The target was UPF0102 protein AUR04nite_35040 from Micrococcaceae.

Target sequence: MSKTEQQLLGDRGEQAATDFLRQRGYTILDRNWRCKSGELDLIVQDAVGRYIGVEVKTRSSKRYGTGFEAVNSAKYRRLQRLMILWGKSHQTYIAQVRIDVVEVYVLVQGGIVIEHLEDVRS

Starting nanobody, numbered sequentially along its chain: QVQLVESGGGSVQAGGSLRLSCAASGNVSSIKTMGWFRQGPGKEREGVASIDLDAGITYYTDSVKGRFTISQDNAKNTIYLQMNSLKPEDTAMYFCAGVNGYVINFSDVSIIKYWGRGTQVTVSS

Every structure and binding outcome described here was computed rather than measured.

## Candidate 1

In a word, the prediction for Gly101Ala + Tyr102His was better. In the binder's CDR3 loop, Gly101 had only grazed the target, whereas the methyl group of Ala101 rested against target Glu115. His102 preserved what tyrosine had provided: packing against target Phe20 and Ile114, and a main-chain hydrogen bond to Ile114. Elsewhere, binder Ala55 gained contact with target Arg24, and binder Ile111 with target Tyr64. Neither substitution could be credited alone, and both entered the working design, the best sequence so far.

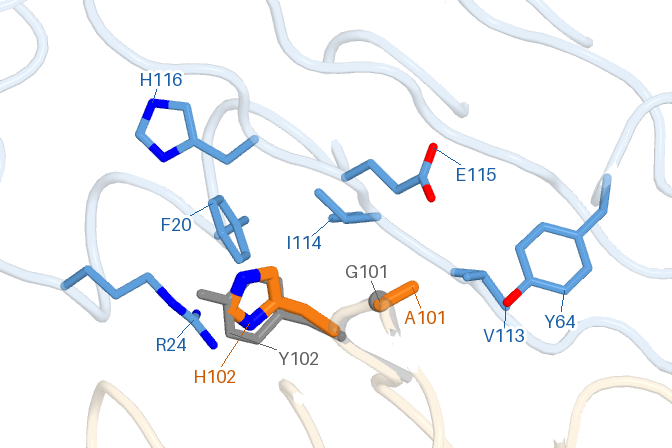
Gly101Ala + Tyr102His near target Phe20, Ile114 and Glu115, with old side chains in gray, new ones in orange and target residues in blue. Each close-up shows one of several predicted models, with close polar atoms joined by dashes; the discussion ignores those that don't recur across predictions.

## Candidate 2

In the His102Ile + Ile104Leu variant, predicted recognition of the target was far poorer. Binder His102 and Ile104 had hydrogen-bonded, backbone to backbone, with Ile114 and Ile112 of a target strand while packing against the same residues. The variant could not be placed reliably on the target. Losing the ring at 102 or moving the branch point at 104 may have disturbed this pairing.

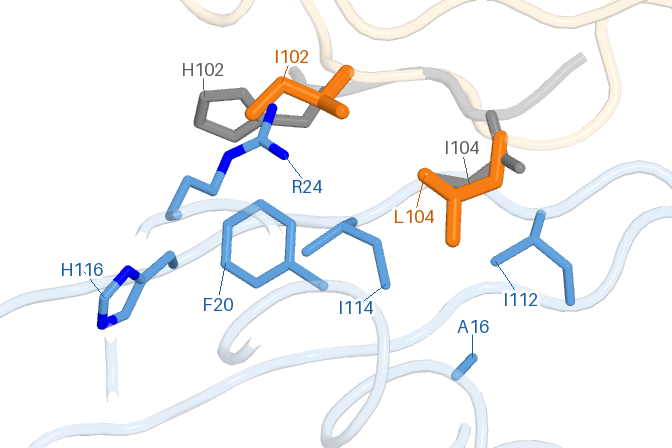
His102Ile + Ile104Leu beside target Phe20, Ile112 and Ile114.

## Candidate 3

Ile104Lys + Ile111Leu left the binder's modelled hold much looser than that of the working design. Binder Ile104 had lain against target Ile112, and binder Ile111 against target Tyr64, Leu107 and Val113. No dependable binding arrangement remained. Lysine brought a charge to a hydrophobic contact and leucine changed the shape of another, so either could have been responsible.

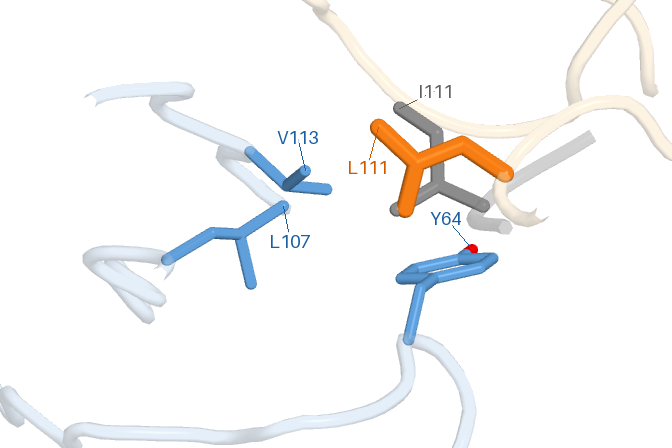
Ile111Leu among target Tyr64, Leu107 and Val113.

## Candidate 4

The computed verdict on Ile111Tyr was much worse. Isoleucine had fitted against target Tyr64, Leu107 and Val113, and replacing it alone was enough to leave the binder's position uncertain. This patch probably could not accommodate a large aromatic ring with a polar tip.

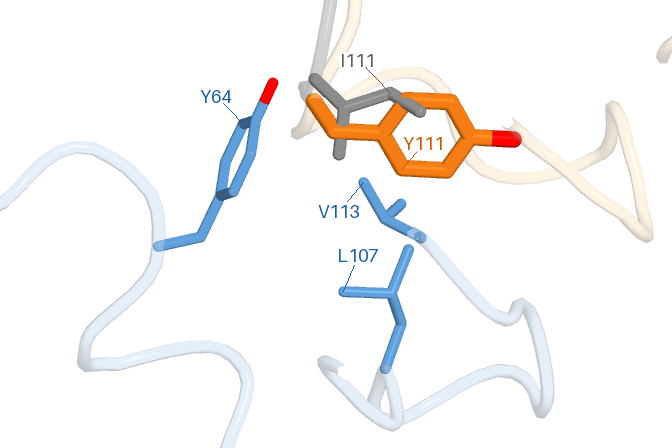
Ile111Tyr with target Tyr64, Leu107 and Val113.

## Candidate 5

With Ala55Val + Val109Pro, recognition of the target was predicted to be better. In CDR2, Val55 leaned on target Arg24 as alanine had, but offered more nonpolar surface. Binder position 109 made no lasting target contact before or after, although proline might have stiffened CDR3. Binder His102 gained a hydrogen bond to target Arg24, while binder Ile111 lost its packing with target Val113. The substitutions were not tested separately, and both joined the working design.

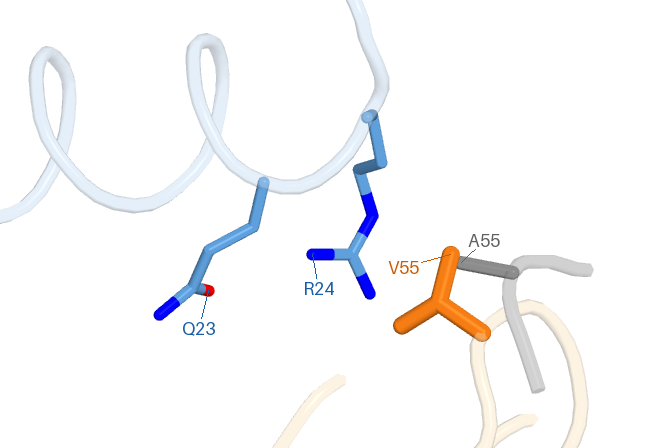
Ala55Val next to target Gln23 and Arg24.

## Candidate 6

Asp52Leu + Ile104Leu greatly loosened the predicted grip on the target. Binder Asp52 had formed a salt bridge with target Arg24, which uncharged leucine could not supply, and binder Ile104 had paired with target Ile112. The variant yielded no trustworthy complex. Losing the charge was a plausible cause, but the change at 104 could also have contributed.

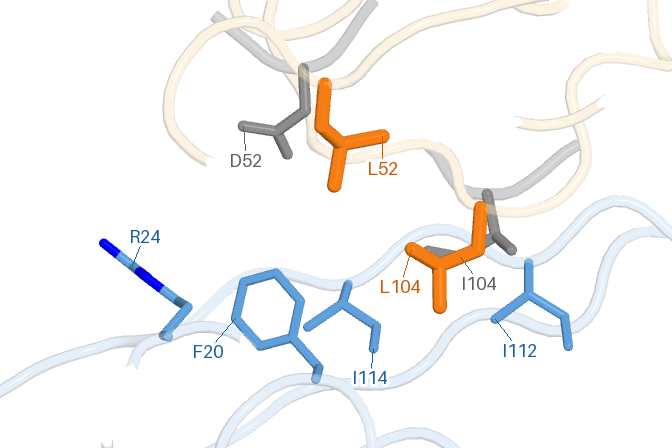
Asp52Leu + Ile104Leu with target Phe20, Arg24, Ile112 and Ile114.

## Candidate 7

Summed up in a word, Asn105His + Asp108Glu was neutral in the prediction. Binder His105 only brushed target Gly111 and Ile112, as asparagine had. Binder Asp108 had scarcely reached target Leu107, whereas the longer glutamate packed against target Leu107 and Gln109 and hydrogen-bonded to the latter's backbone. Binder Ile111 also regained target Val113. These added contacts brought no clear benefit, and the pair was not kept.

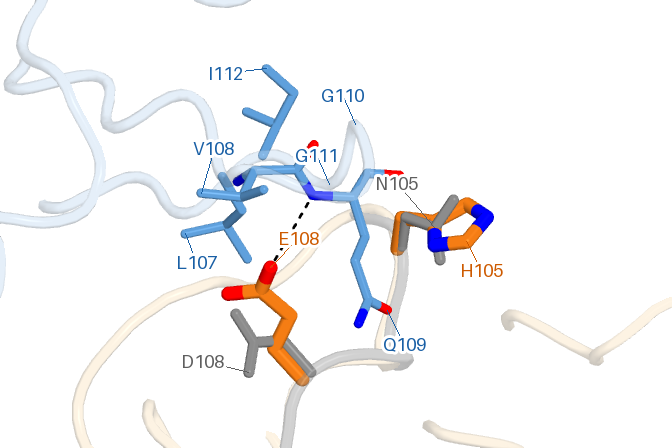
Asn105His + Asp108Glu near target Leu107, Gln109, Gly111 and Ile112.

## Candidate 8

In the Ile111Met variant, modelled recognition was far poorer. In the working design at this stage, binder Ile111 rested on target Tyr64; with methionine, no convincing binding mode emerged. Because methionine is also hydrophobic, the result suggested that shape mattered here, with a long, flexible chain serving less well than a compact one.

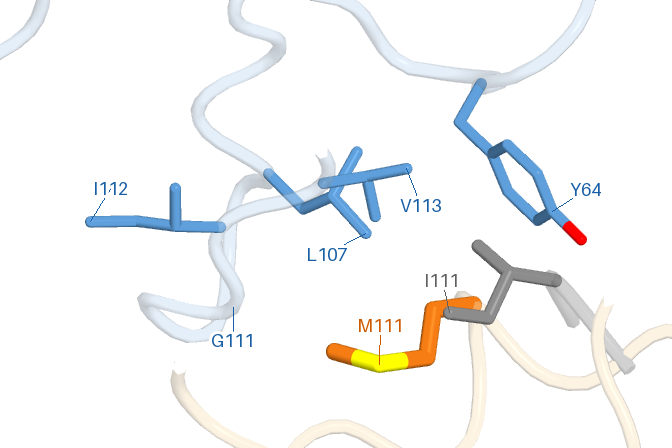
Ile111Met beside target Tyr64, Leu107 and Val113.

## Candidate 9

Ala101Val + Asp108Phe left the expected hold much weaker than the working design's. Binder Ala101 had been in contact with target Tyr64, and binder Asp108 had only skimmed target Leu107. Both substitutions added bulk, and the binder's placement became unreliable. Crowding at either site was possible, but the effects could not be separated.

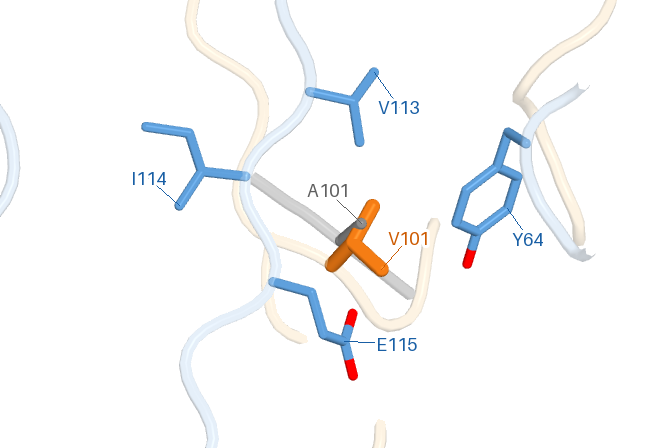
Ala101Val among target Tyr64, Val113, Ile114 and Glu115.

## Candidate 10

Put briefly, Ile104Leu + Ile111Gln was predicted to be far worse. The two isoleucines had met target Ile112 and Tyr64, respectively, and without them no credible complex was found. Glutamine's polar amide seemed ill suited to a largely hydrophobic patch. Leucine at 104 had again accompanied a steep decline, though always with a second substitution.

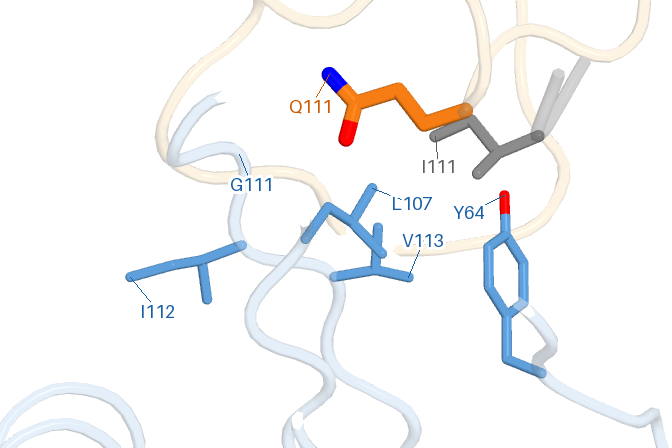
Ile111Gln near target Tyr64, Leu107 and Val113.

## Candidate 11

In the Asn105Tyr variant, computed recognition of the target was much poorer. Asparagine had made only glancing contact with target Gly111 and Ile112, while tyrosine settled against that glycine. Binder Asp108 also gained packing with target Leu107, and binder Ile111 with target Val113. These contacts did not explain the decline.

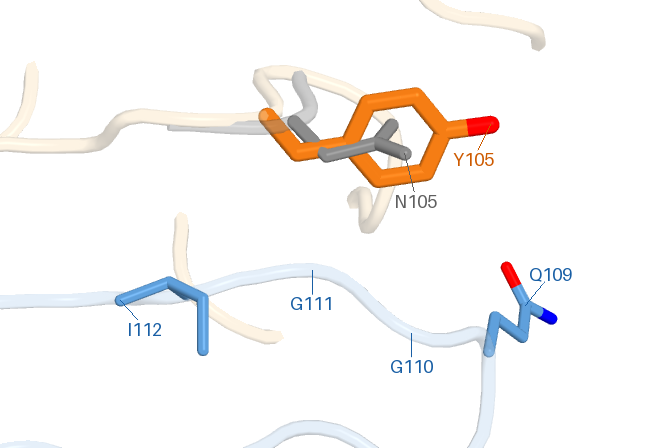
Asn105Tyr alongside target Gln109, Gly110, Gly111 and Ile112.

## Candidate 12

Asp52Glu made the binder's predicted hold tighter than that of the working design. Glutamate kept the salt bridge to target Arg24, and binder Asp54 now formed one with the same arginine. The extra methylene group may have allowed a geometry in which both acids could reach the positive charge. Glu52 was carried into the working design.

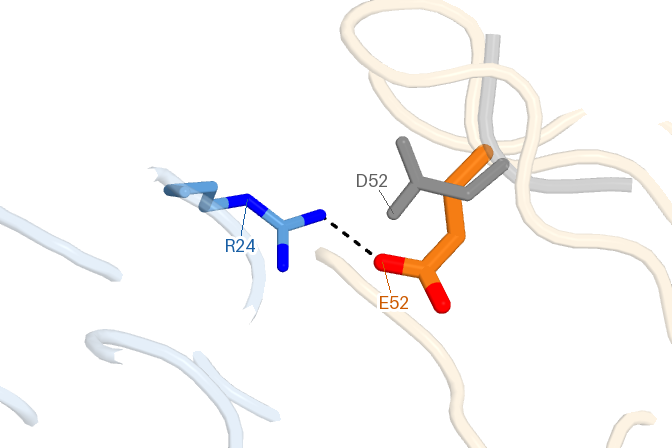
Asp52Glu with target Arg24.

## Candidate 13

The word for Ser110Ala + Ile111Pro, as modelled, was neutral. Binder position 110 had no persistent target contact with either residue. Pro111 met target Tyr64, Leu107 and Val113, just as isoleucine did in the updated working design, and binder Asp108 gained contact with target Gln109. Proline's compact, nonpolar ring apparently fitted where tyrosine and methionine had not. The working design stayed unchanged.

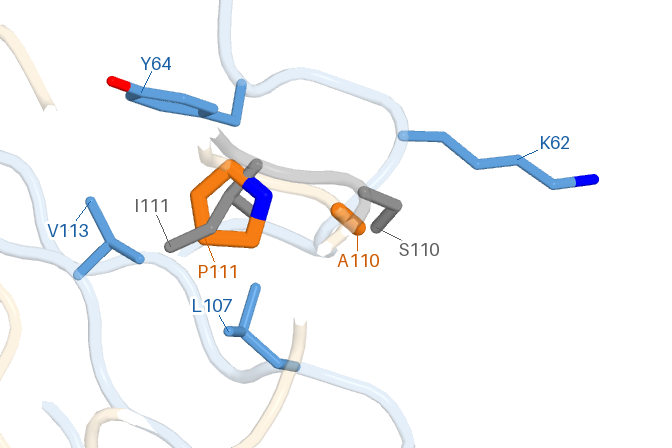
Ser110Ala + Ile111Pro near target Tyr64, Leu107 and Val113.

## Candidate 14

With Asp54Ser, predicted recognition fell sharply. The aspartate's salt bridge to target Arg24 disappeared, and serine found no stable contact in its place. Binder His102 also lost its hydrogen bond to that arginine. The acid at 54 therefore seemed to help position target Arg24 for other partners as well as attracting it.

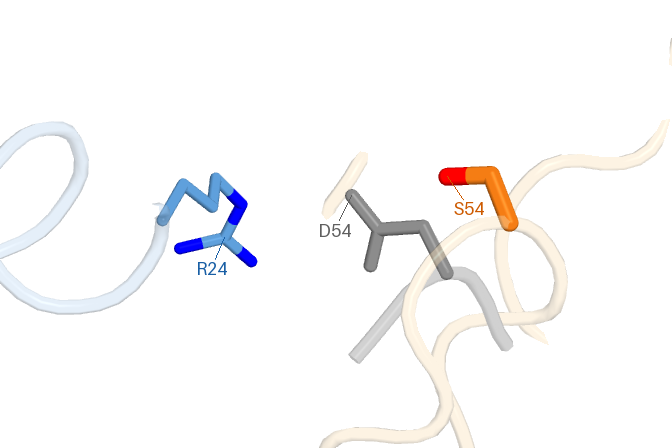
Asp54Ser beside target Arg24.

## Candidate 15

Val99Leu + Ile111Lys left the computed grip far looser. Binder Val99 had only lightly touched target Tyr64, whereas binder Ile111 had covered target Tyr64, Leu107 and Val113. The variant had no well-defined position on the target. A long, charged lysine on that patch was the likelier cause, although a cost from Leu99 could not be excluded.

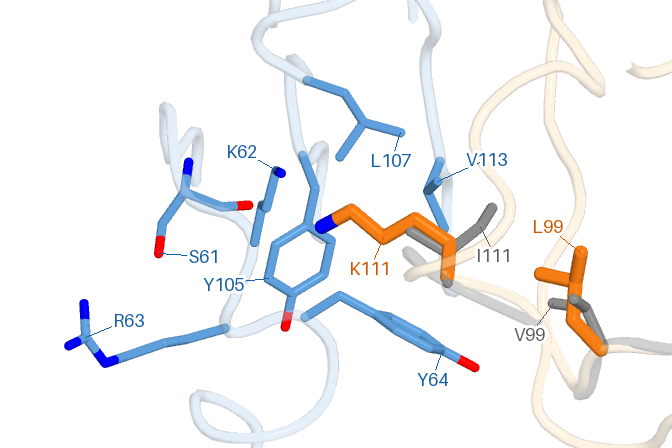
Val99Leu + Ile111Lys, superimposed on the earlier design's pose, near target Tyr64, Leu107 and Val113.

## Candidate 16

In a word, Ile57Glu + Asn100Asp was predicted to be worse. Binder Glu57 still packed against target Gln23, position 100 made no consistent target contact in either form, and binder Asp108 gained contact with target Gln109. The contacts offered no clear explanation, though the lost hydrophobic surface at 57 or the added negative charge might have mattered.

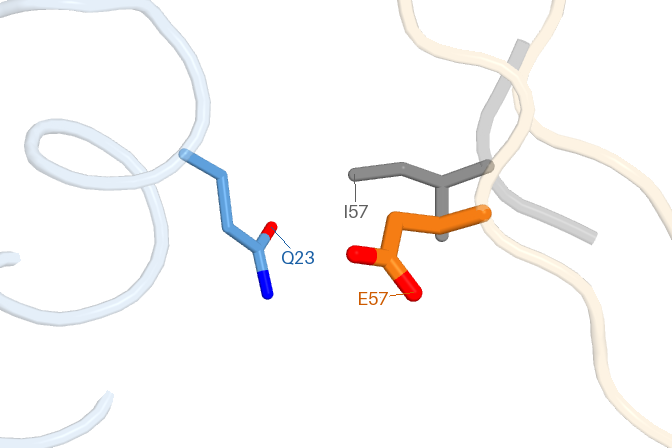
Ile57Glu next to target Gln23.

## Candidate 17

In the Ser107Asn variant, modelled recognition was intact but no better. Serine had made no regular contact with the target, and asparagine only just reached target Gln109. Exchanging small polar residues at the rim of the interface appeared to matter little, and the working design kept serine.

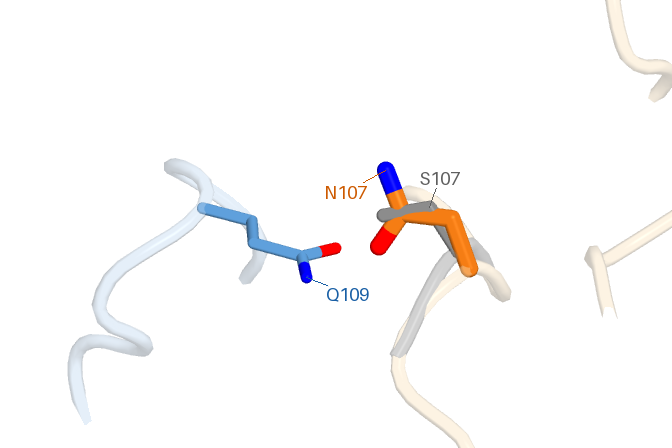
Ser107Asn near target Gln109.

## Candidate 18

Asp54Asn + Ser110Thr left the predicted hold much looser than the working design's. Neither new residue engaged the target steadily. Target Arg24 lost its salt bridge with binder position 54, its packing with binder Val55 and its hydrogen bond with binder His102. Asparagine resembles aspartate in size but lacks its charge, so this result, taken with Asp54Ser, pointed to a need for the acid. The effect of Thr110 was not isolated.

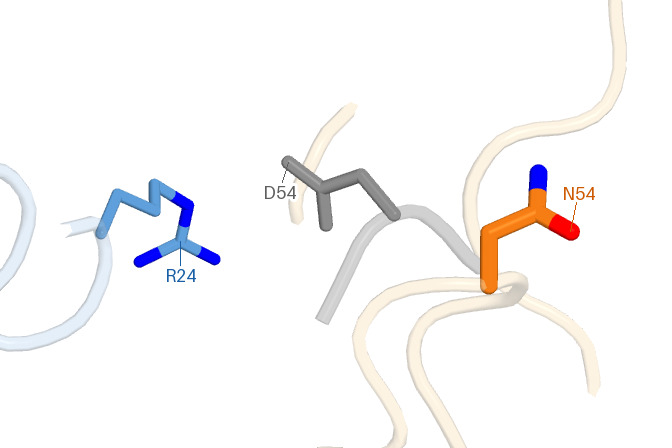
Asp54Asn with target Arg24.

## The resulting design

The best design overall was candidate 12, which carried Asp52Glu + Ala55Val + Gly101Ala + Tyr102His + Val109Pro. It was predicted to be a far better binder than the starting nanobody, and its interface was modelled with confidence.

Final sequence: QVQLVESGGGSVQAGGSLRLSCAASGNVSSIKTMGWFRQGPGKEREGVASIELDVGITYYTDSVKGRFTISQDNAKNTIYLQMNSLKPEDTAMYFCAGVNAHVINFSDPSIIKYWGRGTQVTVSS

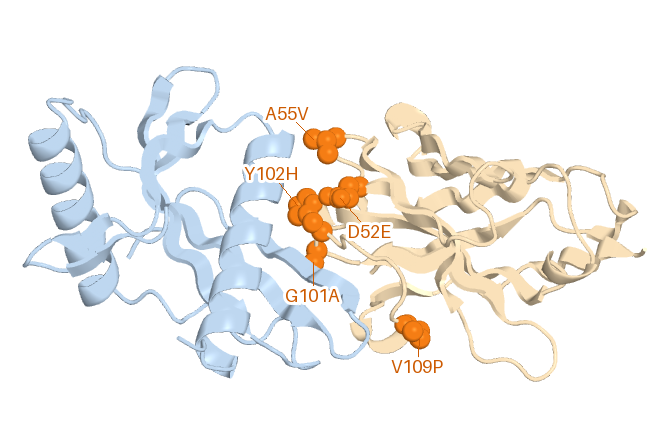
The whole final complex, with the target in pale blue, the binder in pale orange and side chains that differ from the start as orange spheres.

## What the predictions favored

At the target's helix, the predictions favored acidic CDR2 side chains around target Arg24. Glutamate did better than aspartate at binder position 52, and both variants that removed the charge at 54 fared far worse. Nonpolar packing accompanied these salt bridges, with binder Val55 on target Arg24 and binder Ile57 on target Gln23.

Along the target's strand, they favored a CDR3 paired through its backbone, with binder His102 bonded to target Ile114 and binder Ile104 to target Ile112. Small Ala101 met target Tyr64 and Glu115, and binder Val103 lay against target Val113. The ring of His102 linked the two regions by packing against target Phe20 and hydrogen-bonding to target Arg24. Isoleucine remained the safest choice at 104, although it was never replaced alone.

On the patch formed by target Tyr64, Leu107 and Val113, the predictions favored a compact, nonpolar residue at binder position 111, either isoleucine or proline. They argued against long or bulky side chains there, and less directly against polar or charged ones. They also disfavored tyrosine at binder position 105, despite its added contacts, and the loss of the acids facing target Arg24.